Stepwise Substitution in a Nanobody Directed at a Streptomyces Sigma-70 Region 2 Domain

The target is the RNA polymerase sigma-70 region 2 domain-containing protein from unclassified Streptomyces.

Target sequence: MSSLTPDHAEARAQLELVFSKTYDLVLLTLTRLTAGDHAKAADLAEKVFVAAGHEYAHRTPGQWATWLRKTAGRVYDEDFLESCGVQP

Starting nanobody, the first parent sequence: DVQLVESGGGSVQAGGSLRLSCAASGKSISDYIMGWFRQAPGKEREGVAAGSSYYGFTYYADSVKGRFTVSLDNAENTVYLQMNSLKPEDTALYYCAARPLGLPVSPGILDFFYWGQGTQVTVSS

Here is the predicted structure of the unmutated complex.
């Protein structure tokens, strides 16, 4: 039972807290980037949090917030590029 | 402001190759998505290729995939478009463009692209 360290428990709690605390920030960021297209912003926010669910790095809440903002920008910019007729 | 200067356009026979260059000054290309666009007479401008050294991706129009390669050289602050297996339908005025990355830009410039003057590519049969 000594294999469960405070660091592991803290990382899990911080990941859960990051999602519960950052959803509005990600959605607000994408709503601004999409010029108020709330349906598009919600679609892109979903993509951001799908990507977060595949991210296995240990991060502090501040580092998660930074990662999520960068990822929102990337998801938005990739969506914009597809509207220009280019694909990955 | 970033300034963009294209070079490398010209005339070539079908099946030939050209390499376009876009030298940027004023700002680092690592702060932008860099793109290549083209416009043939009587047609709308269309995206050809794009890339970001910050995000680490490249994008291509389906019509040029496998034939064109975009690359970014941060040290020389220059973007390239290597065009191989050229076809007459690739004939167009080619533009280099820069778009600020989504999060680090002010709202007033999120939809702007900075543009070069264009360089003509002509592919003869």
């Amino acid at each position: 039972m000594s294999s469960l360290t405070p660091d592991h428990a803290e990382a899990r709690a911080q990941l859960e807290l990051v999602f519960s605390k950052t959803y509005d920030l990600v959605l607000l960021t994408l709503t601004r980037l999409t010029a108020g297209d709330h349906a598009k912003a919600a679609d892109l926010a979903e993509k951001v949090f799908v990507a977060a669910g595949h991210e296995y790095a240990h991060r502090t809440p501040g580092q998660w917030a930074t990662w999520l903002r960068k990822t929102a920008g990337r998801v938005y910019d990739e969506d914009f590029l597809e509207s220009c007729g280019v694909q990955p | 402001d970033v300034q963009l200067v294209e070079s490398g356009g010209g005339s070539v026979q079908a099946g030939g190759s050209l390499r376009l260059s876009c030298a940027a000054s004023g700002k680092s290309i690592s702060d932008y998505i860099m793109g290549w666009f083209r416009q043939a007479p009587g047609k709308e401008r269309e995206g050809v290729a794009a890339g970001s050294s910050y995000y680490g991706f490249t994008y291509y129009a389906d019509s040029v995939k496998g034939r064109f390669t975009v690359s970014l050289d941060n040290a020389e602050n220059t973007v390239y478009l290597q065009m191989n297996s050229l076809k007459p339908e690739d004939t167009a005025l080619y533009y280099c463009a820069a778009r600020p990355l989504g999060l680090p830009v002010s709202p007033g410039i999120l939809d702007f692209f900075y543009w070069g003057q264009g360089t003509q590519v002509t592919v003869s049969s």

The structures and binding effects described here are computed predictions, not measurements. Residues are numbered sequentially along each chain shown.

1. In silico, the affinity of the Y55K + L103E + P107E + D111W variant declines sharply relative to the parent sequence, which is retained. In the parent, Tyr55 in CDR2 packs against target Arg74 and Asp77 and hydrogen-bonds to Asp77, while the three CDR3 residues make no steady contact. The variant yields no reliable pose, so its new contacts cannot be read. One plausible factor is charge: Lys55 would sit near target Arg74, also positive. The four substitutions cannot be separated.

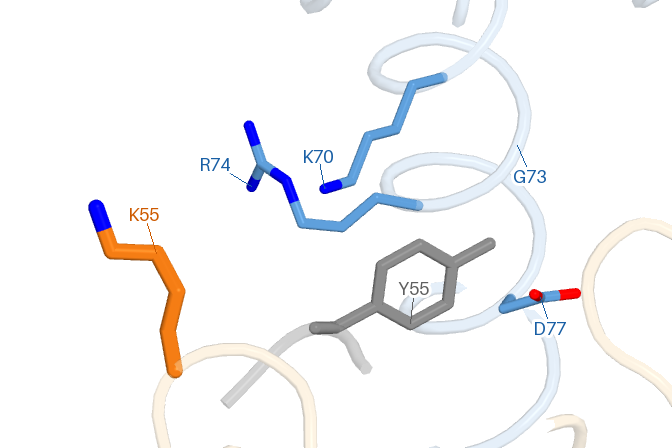
Close-up of Y55K, with the old side chain in gray, the new one in orange and target residues Lys70, Gly73, Arg74 and Asp77 in blue. The close-ups each come from a single predicted structure, whose polar contacts are dashed; a bond that most other predictions lack is treated as absent in the text.

2. Y55Q + Y59D is predicted to weaken binding to the target, and the parent sequence stands. Both positions lie in CDR2, where Tyr59 hydrogen-bonds to target Glu78 and packs against Glu78, Leu81, Val86, Gln87 and Pro88. The variant adopts a different pose: the Gln55 side chain hydrogen-bonds to the backbone of target Trp64 and Ala65, and Asp59 forms a salt bridge with Arg32. The likely cost is the broad tyrosine contact surface, which one new salt bridge may not repay.

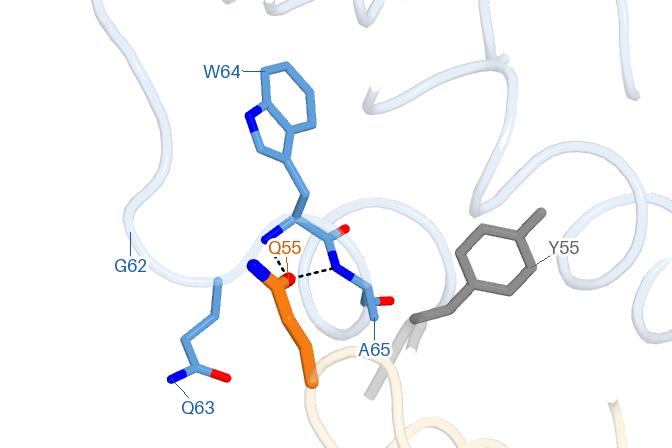
Close-up of Y55Q in the new pose, with target residues Gly62, Gln63, Trp64 and Ala65.

3. With I33Q + Y59H on the binder, predicted binding goes down against the parent sequence, which is kept. Ile33 in CDR1 packs against target Asp77 and Leu81; Gln33 keeps the Leu81 contact and its side chain hydrogen-bonds to the Asp77 backbone. His59 preserves all of the tyrosine's packing but loses the hydrogen bond to Glu78. Asp111 newly packs against Phe80. The loss of the Glu78 bond may contribute, as may placing a polar side chain at position 33.

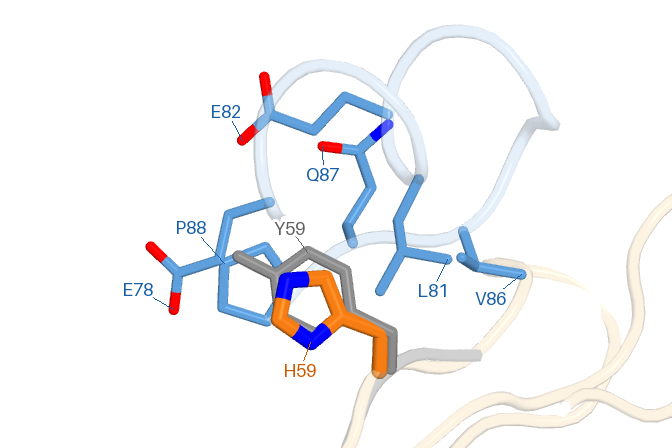
Close-up of Y59H, with target residues Glu78, Leu81, Glu82, Val86, Gln87 and Pro88.

4. In silico, the affinity of the I33F + Y59R variant falls far below that of the parent sequence, which remains in place. The same two positions are altered, now with a bulkier aromatic in CDR1 and a positive charge in CDR2. Arg59 might be expected to suit the acidic Glu78, yet no dependable pose emerges, so the contacts do not explain the result. The greater size of Phe33 is one possible cause, but the pair is not resolved.

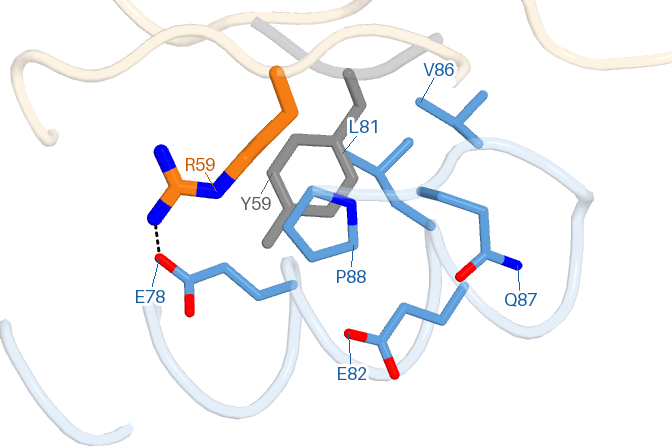
Close-up of Y59R, with target residues Glu78, Leu81, Glu82, Val86, Gln87 and Pro88.

5. P107Y + I109A is predicted to strengthen binding to the target, and this design becomes the parent sequence. Both substitutions fall in CDR3. Neither Pro107 nor its replacement Tyr107 makes a steady target contact, and Ala109, where isoleucine made none, only grazes Tyr76. The listed contacts therefore do not account for the gain; an effect on the loop itself is possible but not shown.

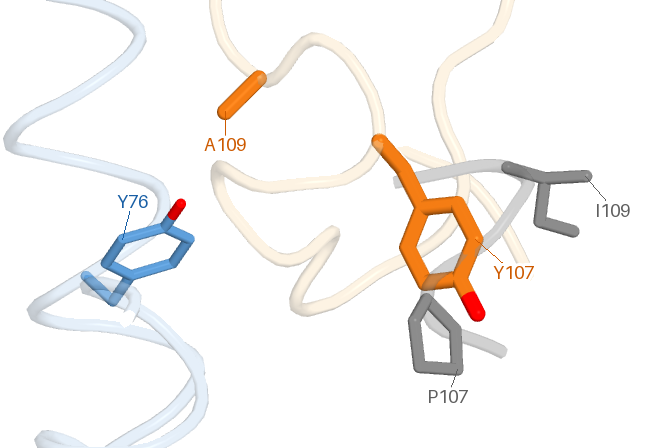
Close-up of P107Y and I109A in the new pose, with target residue Tyr76.

6. With F57L + Y59R + L101V + V105I on the binder, predicted binding is down against the parent sequence, which is not replaced. In CDR2, Phe57 packs against target Arg74, Glu78 and Leu81, whereas Leu57 makes only slight contact with the last two. Arg59 gains a salt bridge with Glu78 but gives up Leu81. In CDR3, Val101 touches Asp77 as lightly as leucine did, while Ile105 loses the backbone hydrogen bonds to target Leu33 and Tyr76 and packs on Arg32 instead. The reduced packing and lost backbone bonds together probably outweigh the new salt bridge.

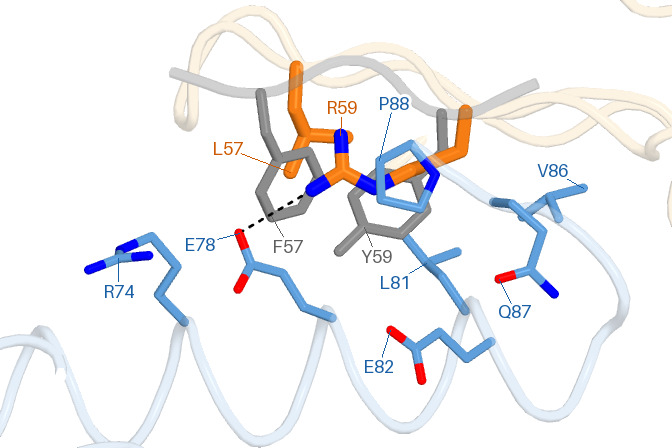
Close-up of F57L and Y59R, with target residues Arg74, Glu78, Leu81, Glu82, Val86, Gln87 and Pro88.

7. In silico, the affinity of the G102N + L110N variant improves over the parent sequence, and the design is carried forward. Gly102 in CDR3 offers only a backbone hydrogen bond to target Asp77. Asn102 keeps it and adds side-chain hydrogen bonds to Asp77 and to the Gly73 backbone, along with packing on Gly73. Asn110 touches Phe80 as faintly as leucine did, and the unchanged Val105 now packs on Ala35. The added polar contacts at position 102 offer a reasonable explanation, though the two substitutions are not tested apart.

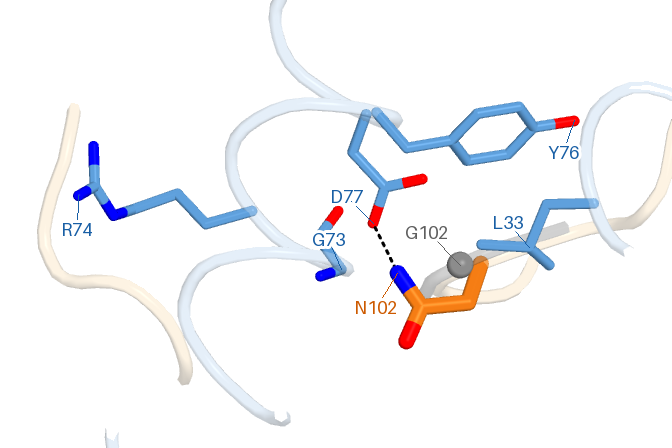
Close-up of G102N, with target residues Leu33, Gly73, Arg74, Tyr76 and Asp77.

8. R99V + L101E is predicted to weaken binding to the target severely, so the parent sequence is unchanged. In CDR3, Arg99 packs against target Phe80 and Leu101 lightly touches Asp77. The variant gives no trustworthy pose from which to read replacements. Glu101 would bring a negative charge towards the like-charged Asp77, a plausible source of repulsion, but the loss of Arg99 may matter as well.

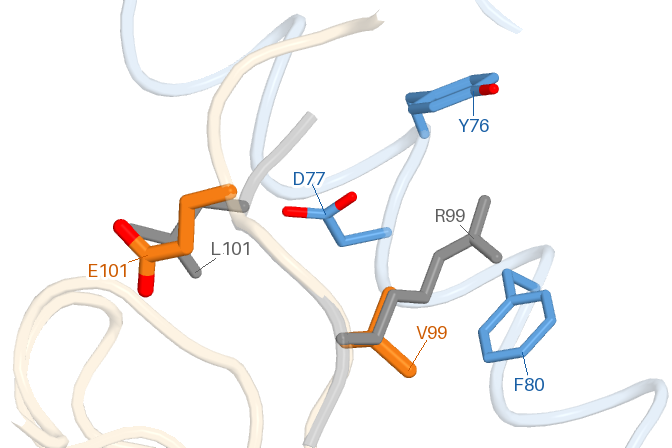
Close-up of R99V and L101E laid onto the earlier pose, with target residues Tyr76, Asp77 and Phe80.

9. With I33L + T58D + L103Y + V105G on the binder, predicted binding is up against the parent sequence, and this design takes its place. Leu33 retains contact with target Asp77 and Leu81 and adds Phe80. Asp58 in CDR2 grazes Gln87 and Pro88 as threonine did. Tyr103 and Gly105 keep the backbone hydrogen bonds of their predecessors, although Gly105 gives up packing on Thr34 and Ala35. The unchanged Tyr107 now packs on Tyr76 and Asp79 and hydrogen-bonds to Asp79. These new contacts may support the gain, but no single substitution can claim it.

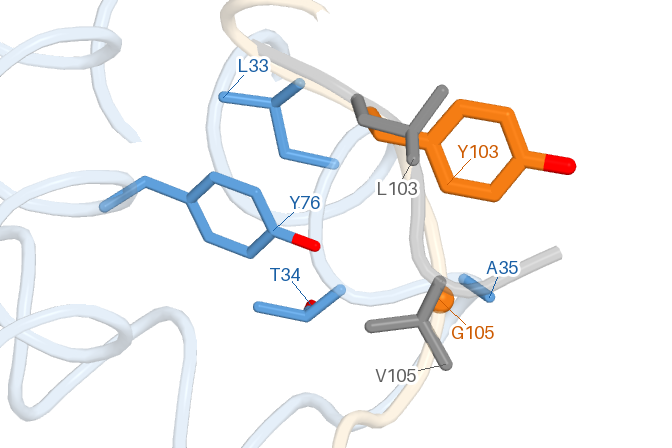
Close-up of L103Y and V105G, with target residues Leu33, Thr34, Ala35 and Tyr76.

10. In silico, the affinity of the N102G + Y103L + G105Y + G108P variant declines sharply relative to the parent sequence, which holds. Gly102 retains only its backbone bond to target Asp77. Leu103 and Tyr105 lose the backbone hydrogen bonds made by Tyr103 and Gly105, and Pro108 packs on the target's Leu33. Arg99 gains a salt bridge with Asp77, while the binder's Leu33 leaves Phe80 and Phe57 leaves Glu78 and Leu81. Loss of the CDR3 hydrogen bonds is a likely contributor within this four-part change.

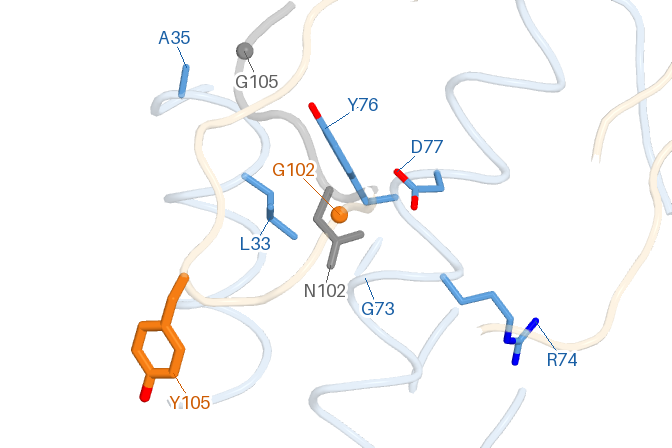
Close-up of N102G and G105Y, with target residues Leu33, Ala35, Gly73, Arg74, Tyr76 and Asp77.

11. Y103R + G108D is predicted to weaken binding to the target greatly, and the parent sequence stays. Tyr103 contributes a backbone hydrogen bond to target Tyr76, and Gly108 brushes Phe80 and Ser83. No firm pose is obtained for the variant, so the fate of these contacts is unknown. Both substitutions introduce charge into CDR3, and Asp108 would place it near the hydrophobic Phe80, which may be unfavorable.

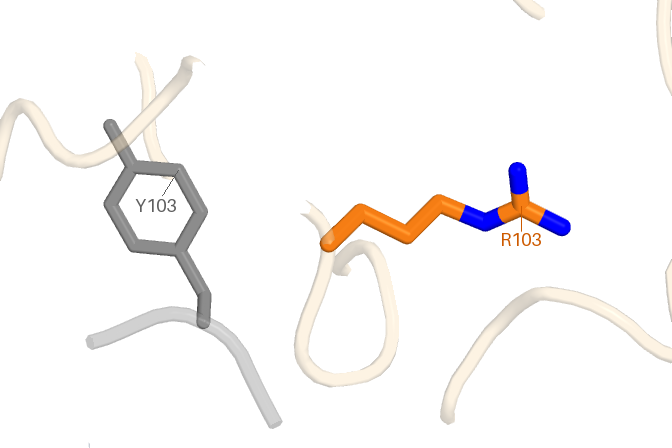
Close-up of Y103R laid onto the earlier pose, with no target residue close enough to be drawn.

12. With L33N + L101K on the binder, predicted binding is far down against the parent sequence, which is retained. The binder's Leu33 packs on target Asp77, Phe80 and Leu81, and Leu101 touches Asp77. The prediction again settles on no reliable arrangement. Polar Asn33 is poorly matched to Phe80 and Leu81, a probable factor; Lys101, by contrast, would carry a charge opposite to that of Asp77, so simple electrostatics does not explain the loss.

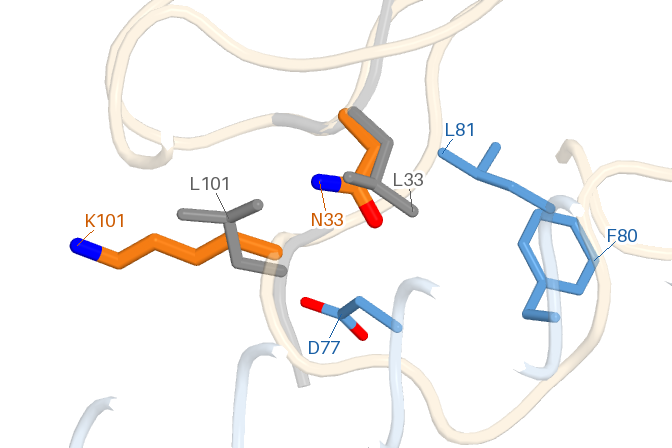
Close-up of L33N and L101K laid onto the earlier pose, with target residues Asp77, Phe80 and Leu81.

13. In silico, the affinity of the F57W + G108D variant drops far below that of the parent sequence, which is kept. Phe57 packs on target Arg74, Glu78 and Leu81. Tryptophan is also aromatic but larger, and may not fit the same space. The pose is too uncertain to confirm this, and G108D, also present in design 11, could equally be responsible.

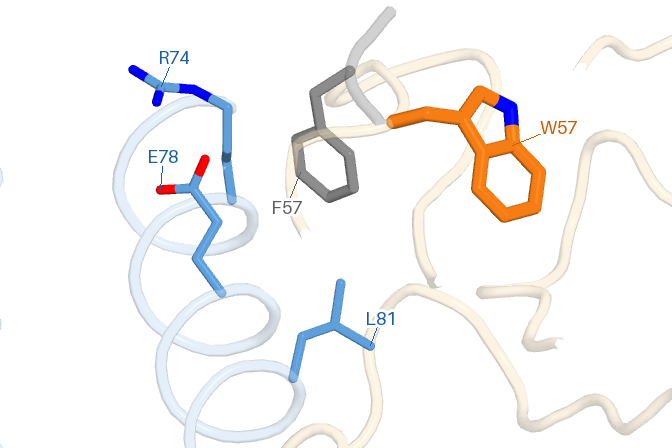
Close-up of F57W laid onto the earlier pose, with target residues Arg74, Glu78 and Leu81.

14. N102G + D111E is predicted to weaken binding to the target, leaving the parent sequence in place. Gly102 loses the asparagine side chain's hydrogen bonds to target Asp77 and the Gly73 backbone, keeping only the backbone bond to Asp77. Glu111, which preserves the negative charge in CDR3, still packs on Phe80. Tyr55 and Tyr107 also lose side-chain hydrogen bonds to the backbone of Arg74 and Phe80. The missing asparagine contacts are the more visible local change, though the pair remains unseparated.

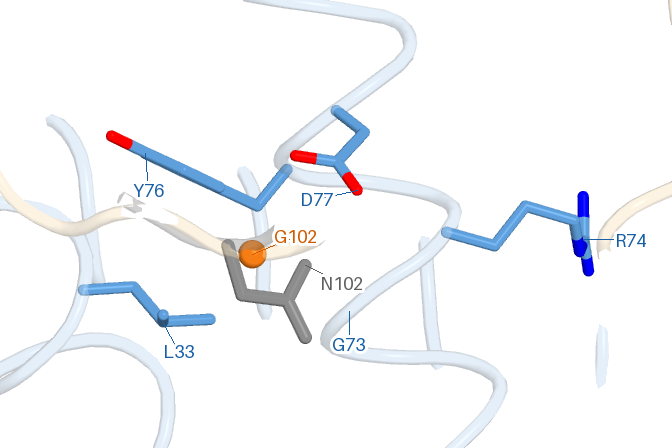
Close-up of N102G, with target residues Leu33, Gly73, Arg74, Tyr76 and Asp77.

15. With L33I + N110D on the binder, predicted binding is flat against the parent sequence, which is not replaced. Ile33 packs on the same target residues as leucine, namely Asp77, Phe80 and Leu81, and Asp110 touches Cys84 as lightly as asparagine. The similar size and hydrophobicity of leucine and isoleucine are consistent with this result.

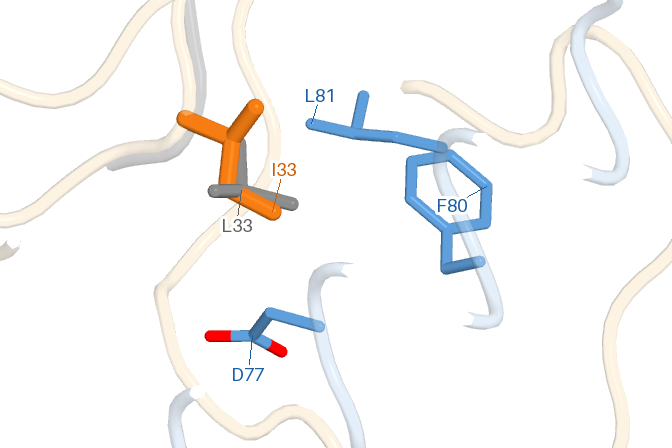
Close-up of L33I, with target residues Asp77, Phe80 and Leu81.

16. In silico, the affinity of the N102G + G105P variant declines sharply relative to the parent sequence, which remains. Gly102 again lacks the asparagine side-chain contacts, and Pro105 loses both backbone hydrogen bonds, to target Leu33 and Tyr76. New contacts appear, with Arg99 hydrogen-bonding to Tyr76 and Tyr103 packing on Arg69 and Lys70, but the binder's Leu33 leaves Phe80 and Tyr54 leaves Lys70. The combined loss of CDR3 hydrogen bonds is a plausible cause.

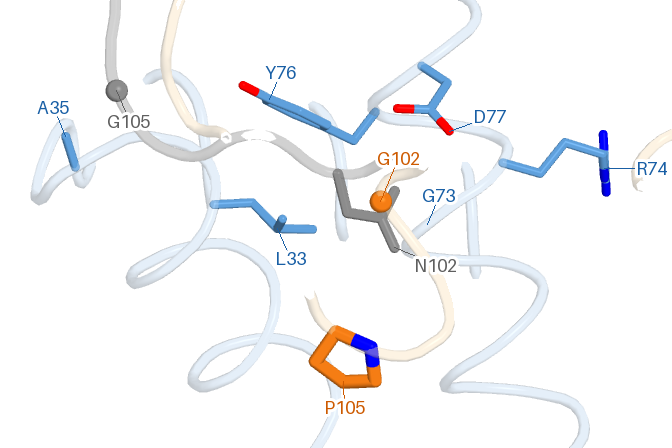
Close-up of N102G and G105P, with target residues Leu33, Ala35, Gly73, Arg74, Tyr76 and Asp77.

17. Y54D + D58N is predicted to leave binding to the target essentially unchanged, and the parent sequence is retained. In CDR2, Tyr54 packs on target Lys70, whereas Asp54 makes no steady contact despite its opposite charge. Asn58 grazes Gln87 and Pro88 just as aspartate did. Tyr55 loses contacts with Gly73 and Arg74, while Tyr60 and Asp62 gain hydrogen bonds to Gln87; these shifts may offset one another.

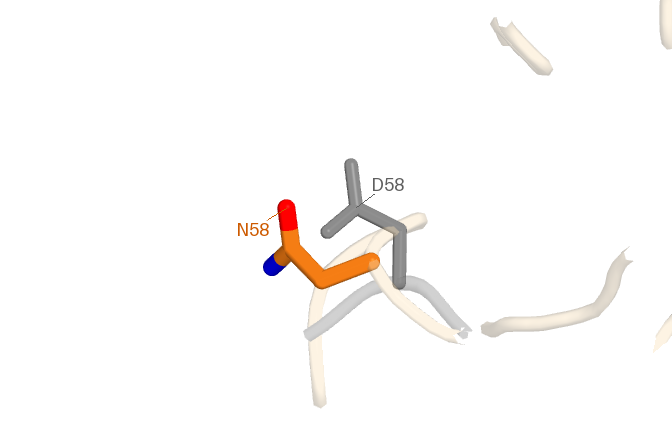
Close-up of D58N, with no target residue close enough to be drawn.

18. With N102G + Y107G on the binder, predicted binding is down against the parent sequence, which stands. Gly102 forfeits the asparagine side-chain bonds once more. Tyr107 packs on target Tyr76, Asp79, Phe80 and Ser83 and hydrogen-bonds to Asp79 and the Phe80 backbone; Gly107, having no side chain, makes no steady contact. Both losses probably contribute, in unknown proportion.

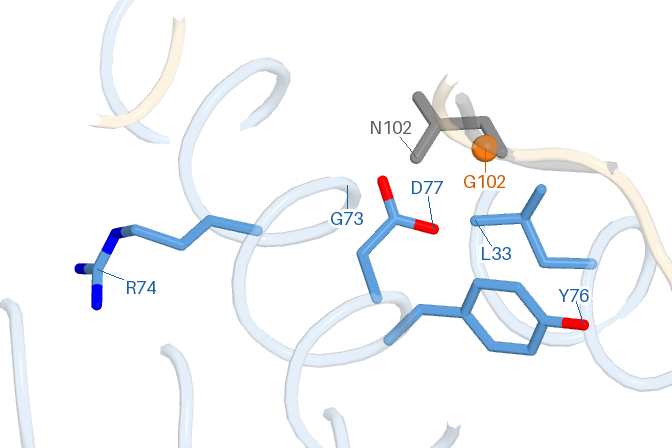
Close-up of N102G, with target residues Leu33, Gly73, Arg74, Tyr76 and Asp77.

The best design overall is the one formed in paragraph 9, with predicted binding far stronger than that of the starting nanobody.

Final sequence: DVQLVESGGGSVQAGGSLRLSCAASGKSISDYLMGWFRQAPGKEREGVAAGSSYYGFDYYADSVKGRFTVSLDNAENTVYLQMNSLKPEDTALYYCAARPLNYPGSYGANDFFYWGQGTQVTVSS

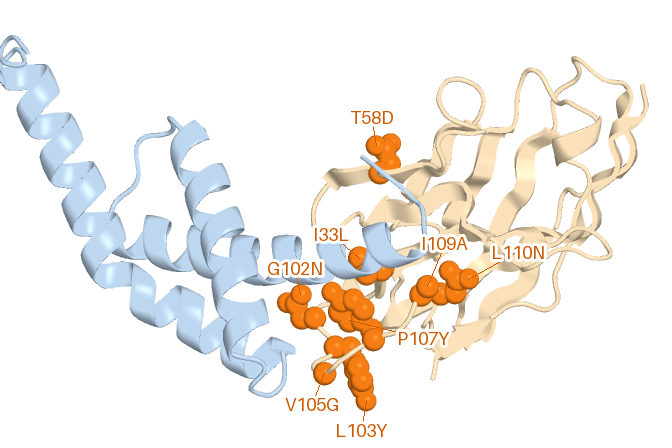
The whole final complex, with the target in pale blue, the binder in pale orange and the side chains that differ from the start as orange spheres.

The predictions favor a binder that covers the target's Phe80 and Leu81 while hydrogen-bonding to the acidic residues around them. At position 33 they favor a mid-sized aliphatic side chain, leucine or isoleucine; glutamine, asparagine and phenylalanine appear only in weaker designs. In CDR2, Tyr55, Phe57 and Tyr59 are best kept: every design altering them is predicted to be weaker, even where Arg59 pairs with Glu78. Positions 54 and 58 seem more tolerant.

In CDR3, Asn102 is favored for its side-chain bonds to Asp77 and Gly73, and Tyr107 for its reach to Asp79 and Phe80. Gly105 suits the backbone bonds to the target's Leu33 and Tyr76; valine also keeps them, but isoleucine, tyrosine and proline do not. Acidic residues at positions 101 and 108 are best avoided, as is replacing Arg99 with valine. Because every design combines substitutions, these preferences remain provisional position by position.